# A minibinder interface with a Pseudomonas DUF4123 domain-containing protein

The starting design was an 88-residue minibinder that lay across a DUF4123 domain-containing protein from Pseudomonas, with a short strand paired against one of the target's own. All structures and binding effects described here are model predictions, and experiments might show otherwise.

Target sequence: MMLPLMSHCDELKAVNPELRLYALVDGLQYQQHRGFPLHSQRGLNMPLLRDTDGEALADAGPWLFDLEQDRGWLGVFEELSQQRPAVVWLLTEKPLNILAQLLQARLDTELPDGQRALLRFYDPRVLSKLQPVLDKEQRHSFFDAAHAWFWLEDGQLKRHGGEHA

Starting binder: MRFKLSEEAFARLVEIIIKEYGVTVEEIAKLAVRGSLGNEDEFKETVSDNPKAPPIIFLPPEELDEESKEKQIKSFAKFLEELLKKYE

Backbone model:
């Protein structure tokens, strides 16, 4: 998985050198894989449910990592993704705080009756189910949070966006 | 601005939940109000190692008494049934 992902990332960066690689990581599955939790580090990562209505789930919920800040996490999350459906990879020119806000706007989803719910797209299995049920307009609105999205589905690397433009 | 699921997209997600979990509309409504939404242990059990990961988890804003919970369950179940019929 790492070689195909990094090859795609390099091709996209060759066209858009300002793109940054991020990992969106399932905190609970990380804990289960490693035996200890993720920890907040200013400038490196953000637990996306902290300071939200989902605060009680923050440690076990989605974590966003800026892999340009510390490439050592790339290998850690690649290993995790091979063992568990726990990582969604994102490319965007936007900085950590801005991408986090865009993702938070999609995590805290409004349902048609006005009720609010956590949309669990940071789990690749959920993302695979979500993509086909959205119509064209909803897919554009949802996936526009990042330039390109990558995740594994049944061992195969899936992609949304990142066309040569 | 908060992402909003369309009625059709939500109906299709509910269909997936029913099919993959083998649950009824009433059972979904019960889970939304009673079961998983803010209890860390139930969250972990619901999502951890579950081969049929739920796409949506409800986030209850506050505690309700039992009578209010029963009313919410009935109201949401009715909403779901009408929604599914609209897009069948």
């Amino acid at each position: 998985m790492m070689l195909p992902l990094m090859s795609h990332c390099d091709e996209l960066k060759a066209v858009n050198p300002e793109l940054r690689l991020y990992a969106l990581v399932d905190g609970l599955q990380y804990q289960q894989h490693r035996g200890f939790p993720l920890h907040s580090q200013r400038g490196l990562n953000m637990p996306l449910l902290r300071d939200t209505d989902g605060e009680a789930l923050a440690d076990a919920g989605p974590w966003l990592f800026d892999l340009e800040q510390d490439r050592g996490w790339l290998g850690v999350f690649e290993e995790l993704s091979q063992q568990r459906p726990a990582v969604v990879w994102l490319l965007t020119e936007k900085p950590l705080n801005i991408l986090a806000q865009l993702l938070q706007a999609r995590l805290d989803t409004e349902l048609p009756d006005g009720q609010r719910a956590l949309l669990r797209f940071y789990d690749p299995r959920v993302l695979s189910k979500l993509q086909p049920v959205l119509d064209k307009e909803q897919r554009h609105s949802f996936f526009d949070a990042a330039h390109a999205w990558f995740w594994l589905e049944d061992g195969q690397l899936k992609r949304h966006g990142g066309e040569h433009a | 601005m908060r992402f909003k699921l369309s009625e059709e997209a939500f109906a299709r997600l509910v269909e997936i939940i029913i099919k993959e979990y083998g649950v009824t509309v009433e059972e979904i409504a019960k889970l939304a109000v009673r079961g998983s939404l803010g209890n860390e242990d139930e969250f972990k059990e619901t999502v951890s190692d579950n081969p049929k990961a739920p796409p949506i988890i409800f986030l209850p804003p506050e505690e309700l008494d039992e009578e209010s919970k029963e009313k919410q369950i009935k109201s949401f179940a009715k909403f779901l049934e009408e929604l599914l019929k609209k897009y069948e």

The binder's strand made backbone hydrogen bonds from P55 and I57 to target R120 and L118, while its N-terminal loop ran along target D108 to E110. Its first helix met target L111, P112, K129 and V133, its third covered target L28, L57 and A60, and its fourth rested near target D113. Each mutant was built on, and compared with, the best design so far, called the baseline.

## The pairing strand and its surroundings

The first mutant combined L to Q at position 5, A to M at 53, I to Q at 57 and F to E at 79, and its predicted affinity was far lower. Binder Q5 and Q57 kept their backbone bonds but lost packing against target T109 and L118, respectively. Binder E79 put a negative charge beside target D113, where a ring had rested. Lost hydrophobic contact and repulsion may both have contributed.

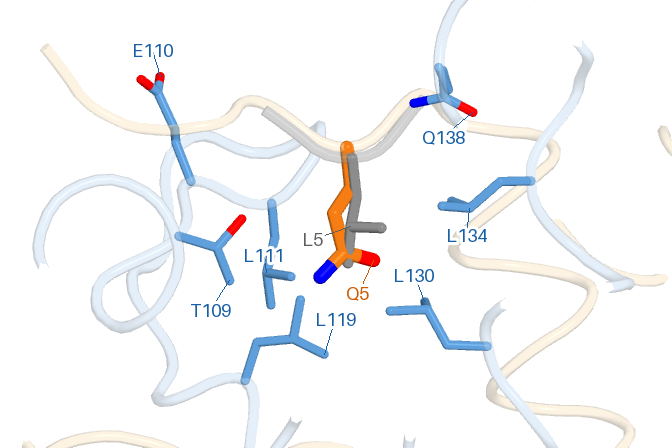
The L to Q swap at position 5 near target T109, E110 and L111, with the old side chain gray, the new one orange and target residues blue. Only one of the repeated predictions is pictured each time, with dashes for its possible hydrogen bonds; the text counts only contacts that most of the models share.

Swapping V to A at position 47, I to V at 57, F to Y at 58 and F to Q at 76 was predicted to be tolerated. Binder V57 still paired with the backbone of target L118, though it no longer packed there, and binder Q76 replaced aromatic contact with hydrogen bonds to target D113 and Q115. With no net gain, the baseline stayed.

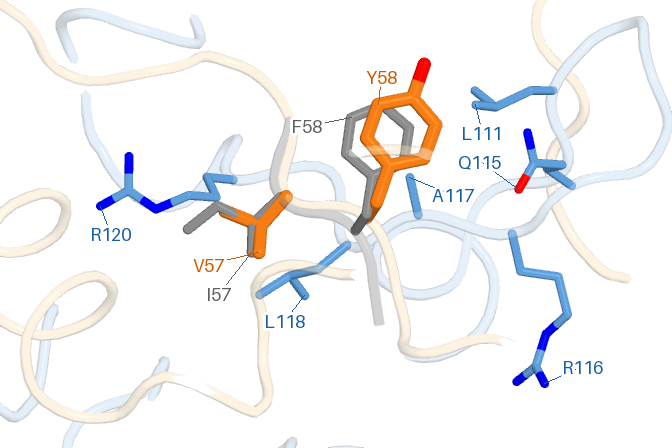
F to Y at position 58 and I to V at 57, with target L111, Q115, L118 and R120.

Predicted affinity was about unchanged by K to R at position 4, I to M at 16, K to E at 52 and F to Y at 76. Binder R4 reached the backbone of target P112, and binder E52 formed a salt bridge with target K129, but the bridge from binder D49 to target R84 disappeared. These changes may have cancelled, and none was kept.

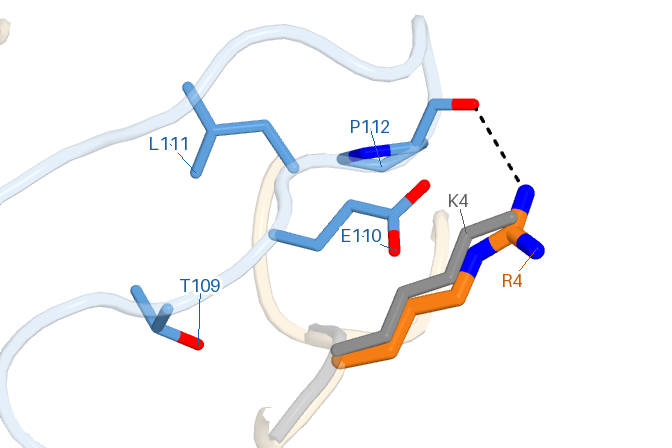
K to R at position 4, beside target T109 to P112.

A mutant carrying R to G at position 2, S to N at 6, E to M at 40 and P to E at 54 also left predicted affinity much the same. Binder G2 gave up a salt bridge to target D108, and the strand lost backbone pairing. In possible compensation, binder M40 lay against target L57 and A60, and binder E54 bridged to target R125 and K129. The starting design remained the baseline.

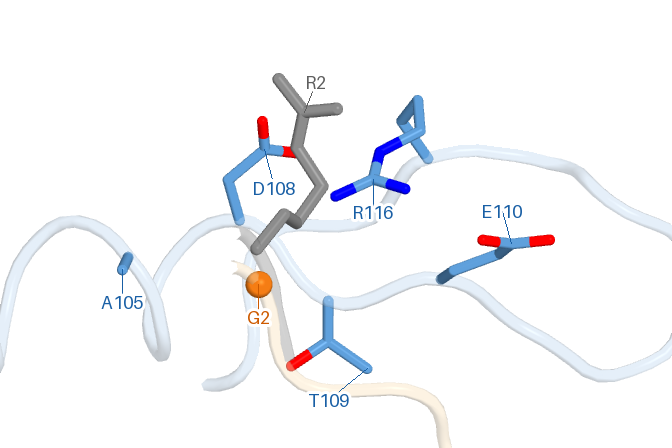
R to G at position 2, with target A105, D108, E110 and R116.

## The first helix, the strand and the adjoining loop

With I to K at position 16 alone, predicted affinity was much higher, and this mutant became the baseline. The lysine kept the contact with target K129 and added V133, while binder A9 and L13 gained contact with target L134 and K129. Lysine's long hydrocarbon stem can pack while its charge stays solvated, which may have let the helix settle better. These modest changes explain the size of the effect only partly.

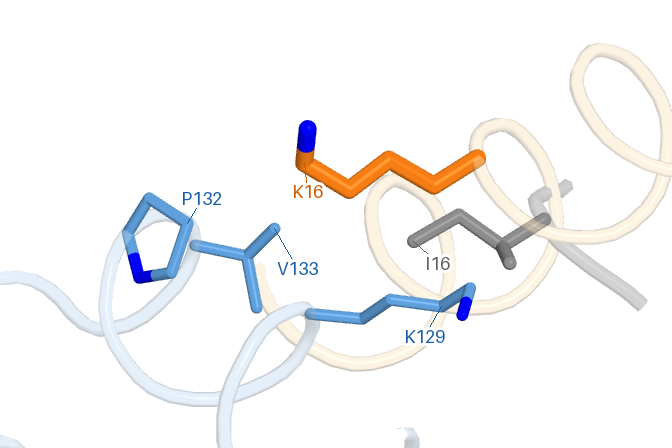
I to K at position 16, with target K129, P132 and V133.

Changing I to M at position 57 was predicted to be damaging and was not retained. The backbone bond survived, but side-chain packing moved from target L118 to R120. Valine had also lost the L118 packing in a tolerated mutant, so a likelier reason may be that a beta-branched residue supports the strand better than flexible methionine.

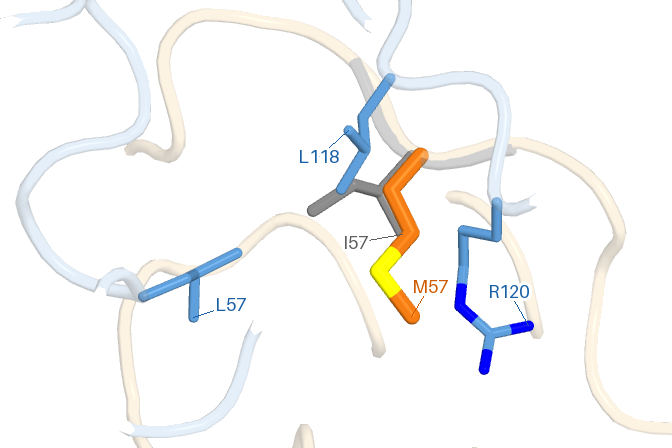
I to M at position 57, among target L57, L118 and R120.

The swap of P to I at position 55 lowered predicted affinity. Its own contacts with target R120 and V126 persisted, but binder A9 and K16 lost touch with target V133, and binder I17 with target K129. Removing the rigid proline may have disturbed how the first helix sat.

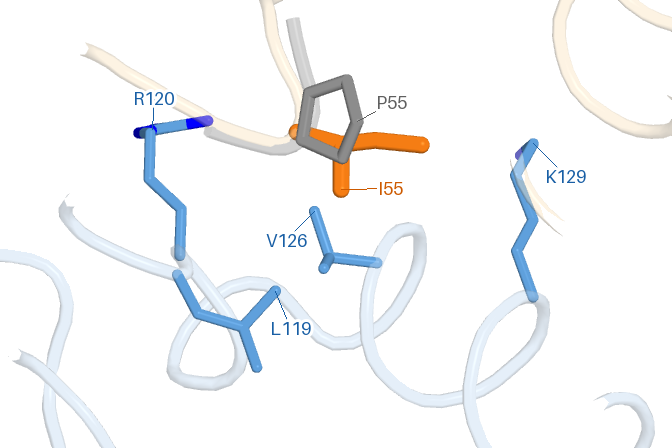
P to I at position 55, near target L119, R120, V126 and K129.

Predicted affinity was also lower after F to R at position 58. The phenylalanine had touched target L111 and Q115, whereas the arginine held only Q115 and found no acidic partner. In this pose it apparently surrendered hydrophobic contact for little return, and the baseline stood.

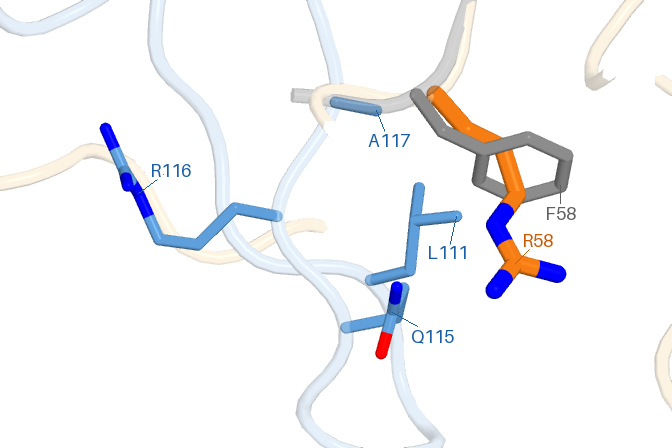
F to R at position 58, with target L111, Q115, R116 and A117.

Exchanging R to Q at position 12 was predicted to be tolerated, though it was not carried forward. Both side chains leaned on target V133, suggesting that this contact did not need a charge.

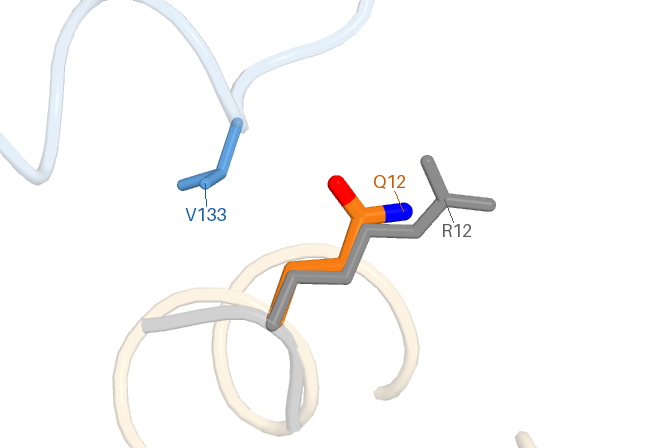
R to Q at position 12, next to target V133.

The mutant with L to W at position 59 had lower predicted affinity. The indole kept the leucine's contacts and extended to target L49, T52 and D53. However, binder R2 and F3 lost hydrogen bonds to target D108 and T109, and binder I57 stopped packing against target L118. Accommodating the ring may have cost more than it added.

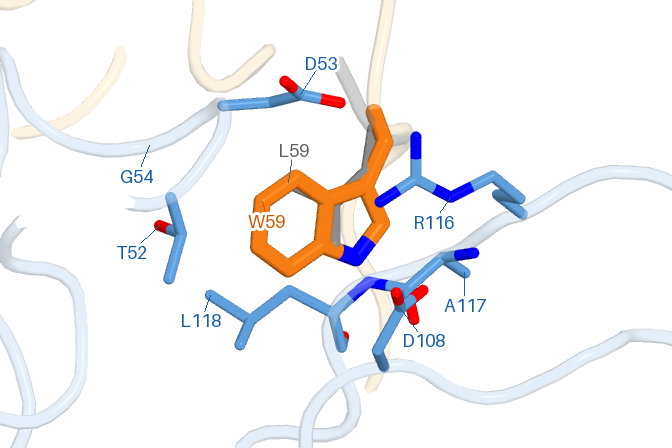
L to W at position 59, with target T52, D53, D108, R116 and L118.

## The third helix and the strand region

Together, E to V at position 7, E to M at 40, D to Y at 49 and I to W at 57 were predicted to be severely damaging. Binder M40 removed a like-charge approach to target D59, and binder Y49 and W57 added packing, yet the hydrogen bond from binder S48 to target Q32 was lost, as was some N-terminal contact. Losing beta-branching at 57 may have mattered, but the contacts do not account for so large a drop.

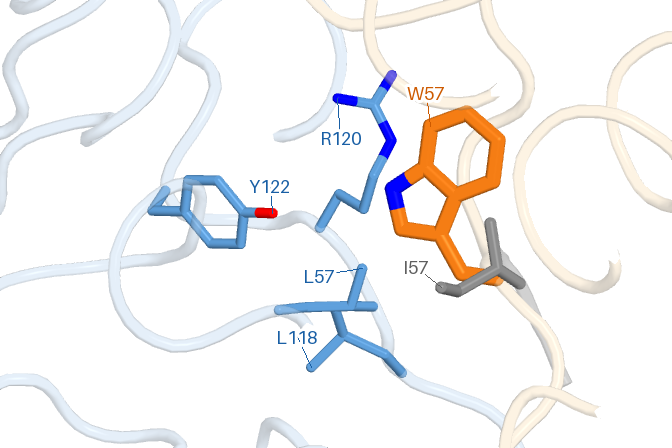
I to W at position 57, with target L57, L118, R120 and Y122.

Combining V to A at position 47, P to A at 54, P to I at 55 and F to R at 58 was predicted to be advantageous, and all four joined K16 in the baseline. The strand pairing slipped by one residue: binder positions 54, 56 and 58 now bonded to the backbones of target R120, L118 and R116, in place of 55, 57 and 59. Binder R58 formed salt bridges with target D53 and D108 and a hydrogen bond to the backbone of target L107.

Two of these swaps had each lowered predicted affinity alone. Replacing both prolines, which lack a backbone amide hydrogen, may have allowed the new register and turned the arginine toward the acids, although no mutant isolated that cause.

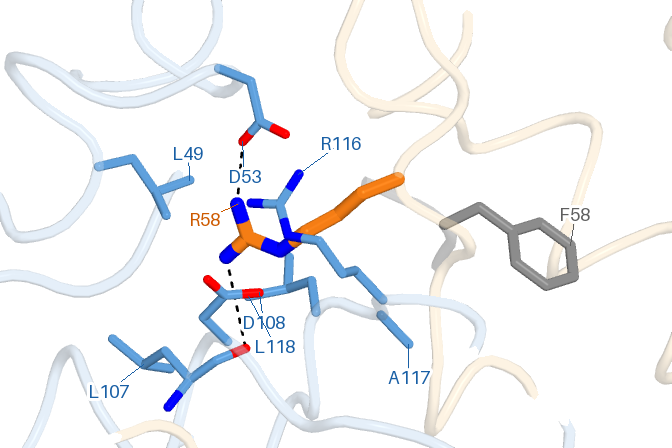
F to R at position 58, with target D53, L107, D108, R116 and L118.

On this baseline, S to A at position 48 made little difference to predicted affinity and was not adopted. A hydrogen bond to target Q32 gave way to nonpolar contact with target L28, and binder D49 gained a salt bridge to target R84. The serine's bond thus appeared replaceable.

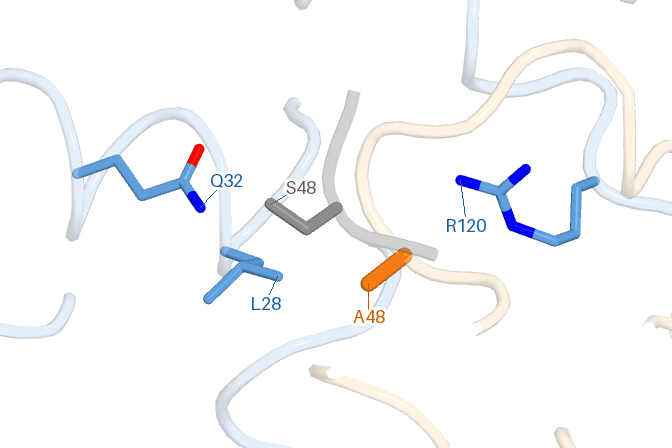
S to A at position 48, near target L28, Q32 and R120.

Predicted affinity fell with F to V at position 10, K to W at 16, E to V at 40 and A to F at 47. Binder V10 no longer reached target L111, binder W16 lost target P132 and V133, and binder F47 lacked the alanine's backbone bond to target R120. A looser first helix is a plausible cause, though the four effects could not be separated.

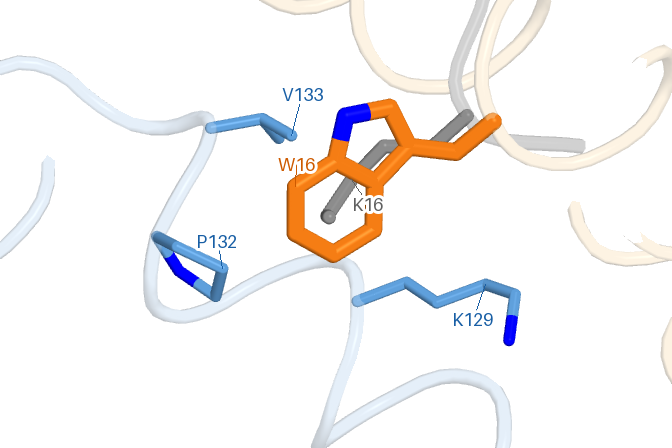
K to W at position 16, with target K129, P132 and V133.

## The site between target D53 and D108

The single swap of R to V at position 58 made predicted affinity far lower. Valine only grazed target Q115, R116 and A117, without the salt bridges, the bond to target L107 or the backbone pairing with target R116. This suggested that the arginine anchored the shifted strand, probably through both its reach and its charge.

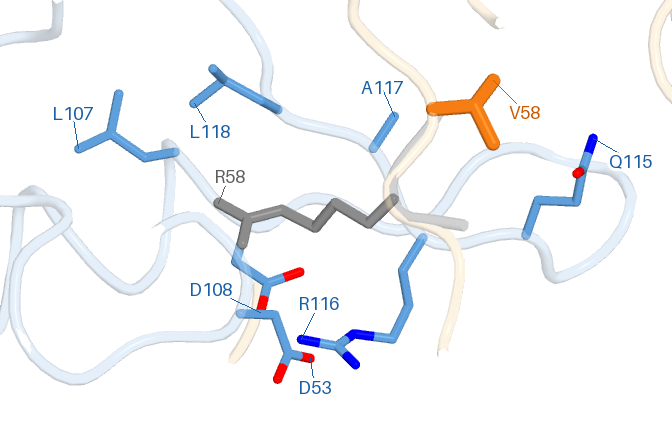
R to V at position 58, with target D53, D108 and Q115 to L118.

A mutant with L to R at position 13, K to E at 16, I to E at 57 and R to W at 58 was predicted to be strongly damaging. Binder W58 lay against target L111, A117 and L119 instead of engaging the acids. Both new glutamates made scant contact, and binder R13 lost the leucine's packing against target L130. The helix and strand probably both suffered.

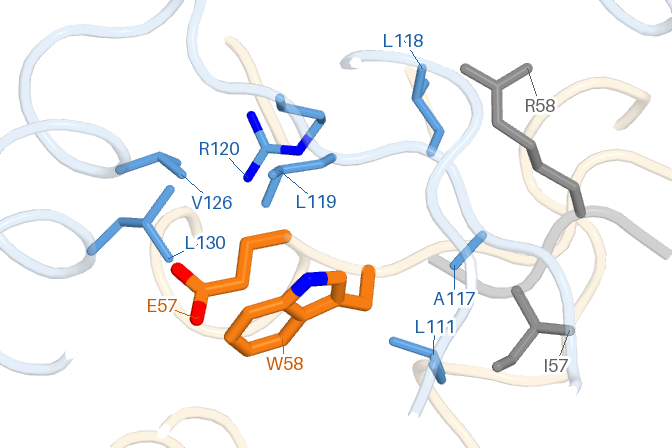
R to W at position 58 and I to E at 57, with the old binder overlaid on the new pose near target L111 and A117 to R120.

Introducing R to W at position 2, L to N at 37, D to W at 49 and R to D at 58 gave lower predicted affinity. Binder D58 kept the backbone pairing with target R116 but faced the like charge of target D53. Neither it nor binder W2 could form a salt bridge with target D108, and binder N37 lost target L57 and L118. New contacts from binder W49 to target Q32 and R84 may have softened the loss.

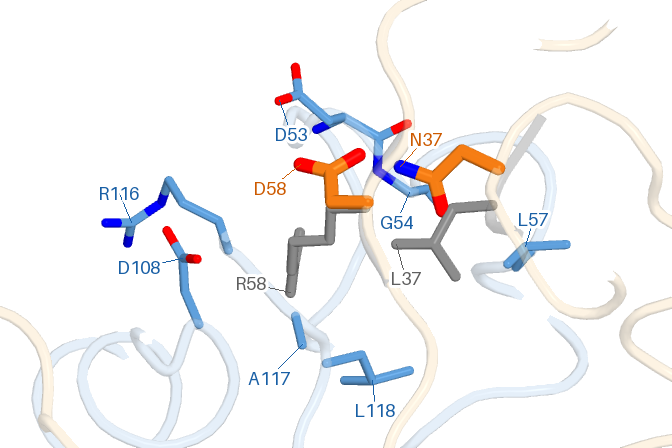
R to D at position 58 and L to N at 37, with target D53, G54, D108 and R116.

## The interface as a whole

The best design carried I to K at position 16, V to A at 47, P to A at 54, P to I at 55 and F to R at 58. Its predicted affinity was far higher than that of the starting design, and its interface was modelled with confidence.

Final binder: MRFKLSEEAFARLVEKIIKEYGVTVEEIAKLAVRGSLGNEDEFKETASDNPKAAIIIRLPPEELDEESKEKQIKSFAKFLEELLKKYE

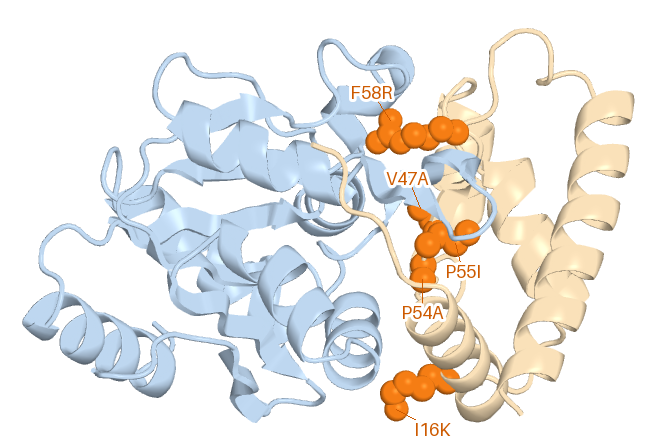
The final complex, with the target pale blue, the binder pale orange and side chains that differ from the start as orange spheres.

The predictions favored a binder that paired its backbone with target R116, L118 and R120 and placed a long, positive side chain, R58, between target D53 and D108. That arginine helped only in the shifted register, obtained together with binder A47, A54 and I55. On the first helix, they favored lysine at 16 against target K129, P132 and V133. Hydrophobic binder residues F3, F10, L13, L37 and F43 supplied the surrounding packing, although none was tested alone, while positions 12 and 48 accepted modest substitutions.

The predictions disfavored valine at binder position 58, and mutants containing tryptophan or aspartate there also fared worse. In the original register, they preferred a beta-branched residue at 57 and leucine over tryptophan at 59. Combinations that put polar or charged groups in place of several packed hydrophobic residues were generally unfavorable, and extra bulk did not reliably raise predicted affinity even when it touched more of the target.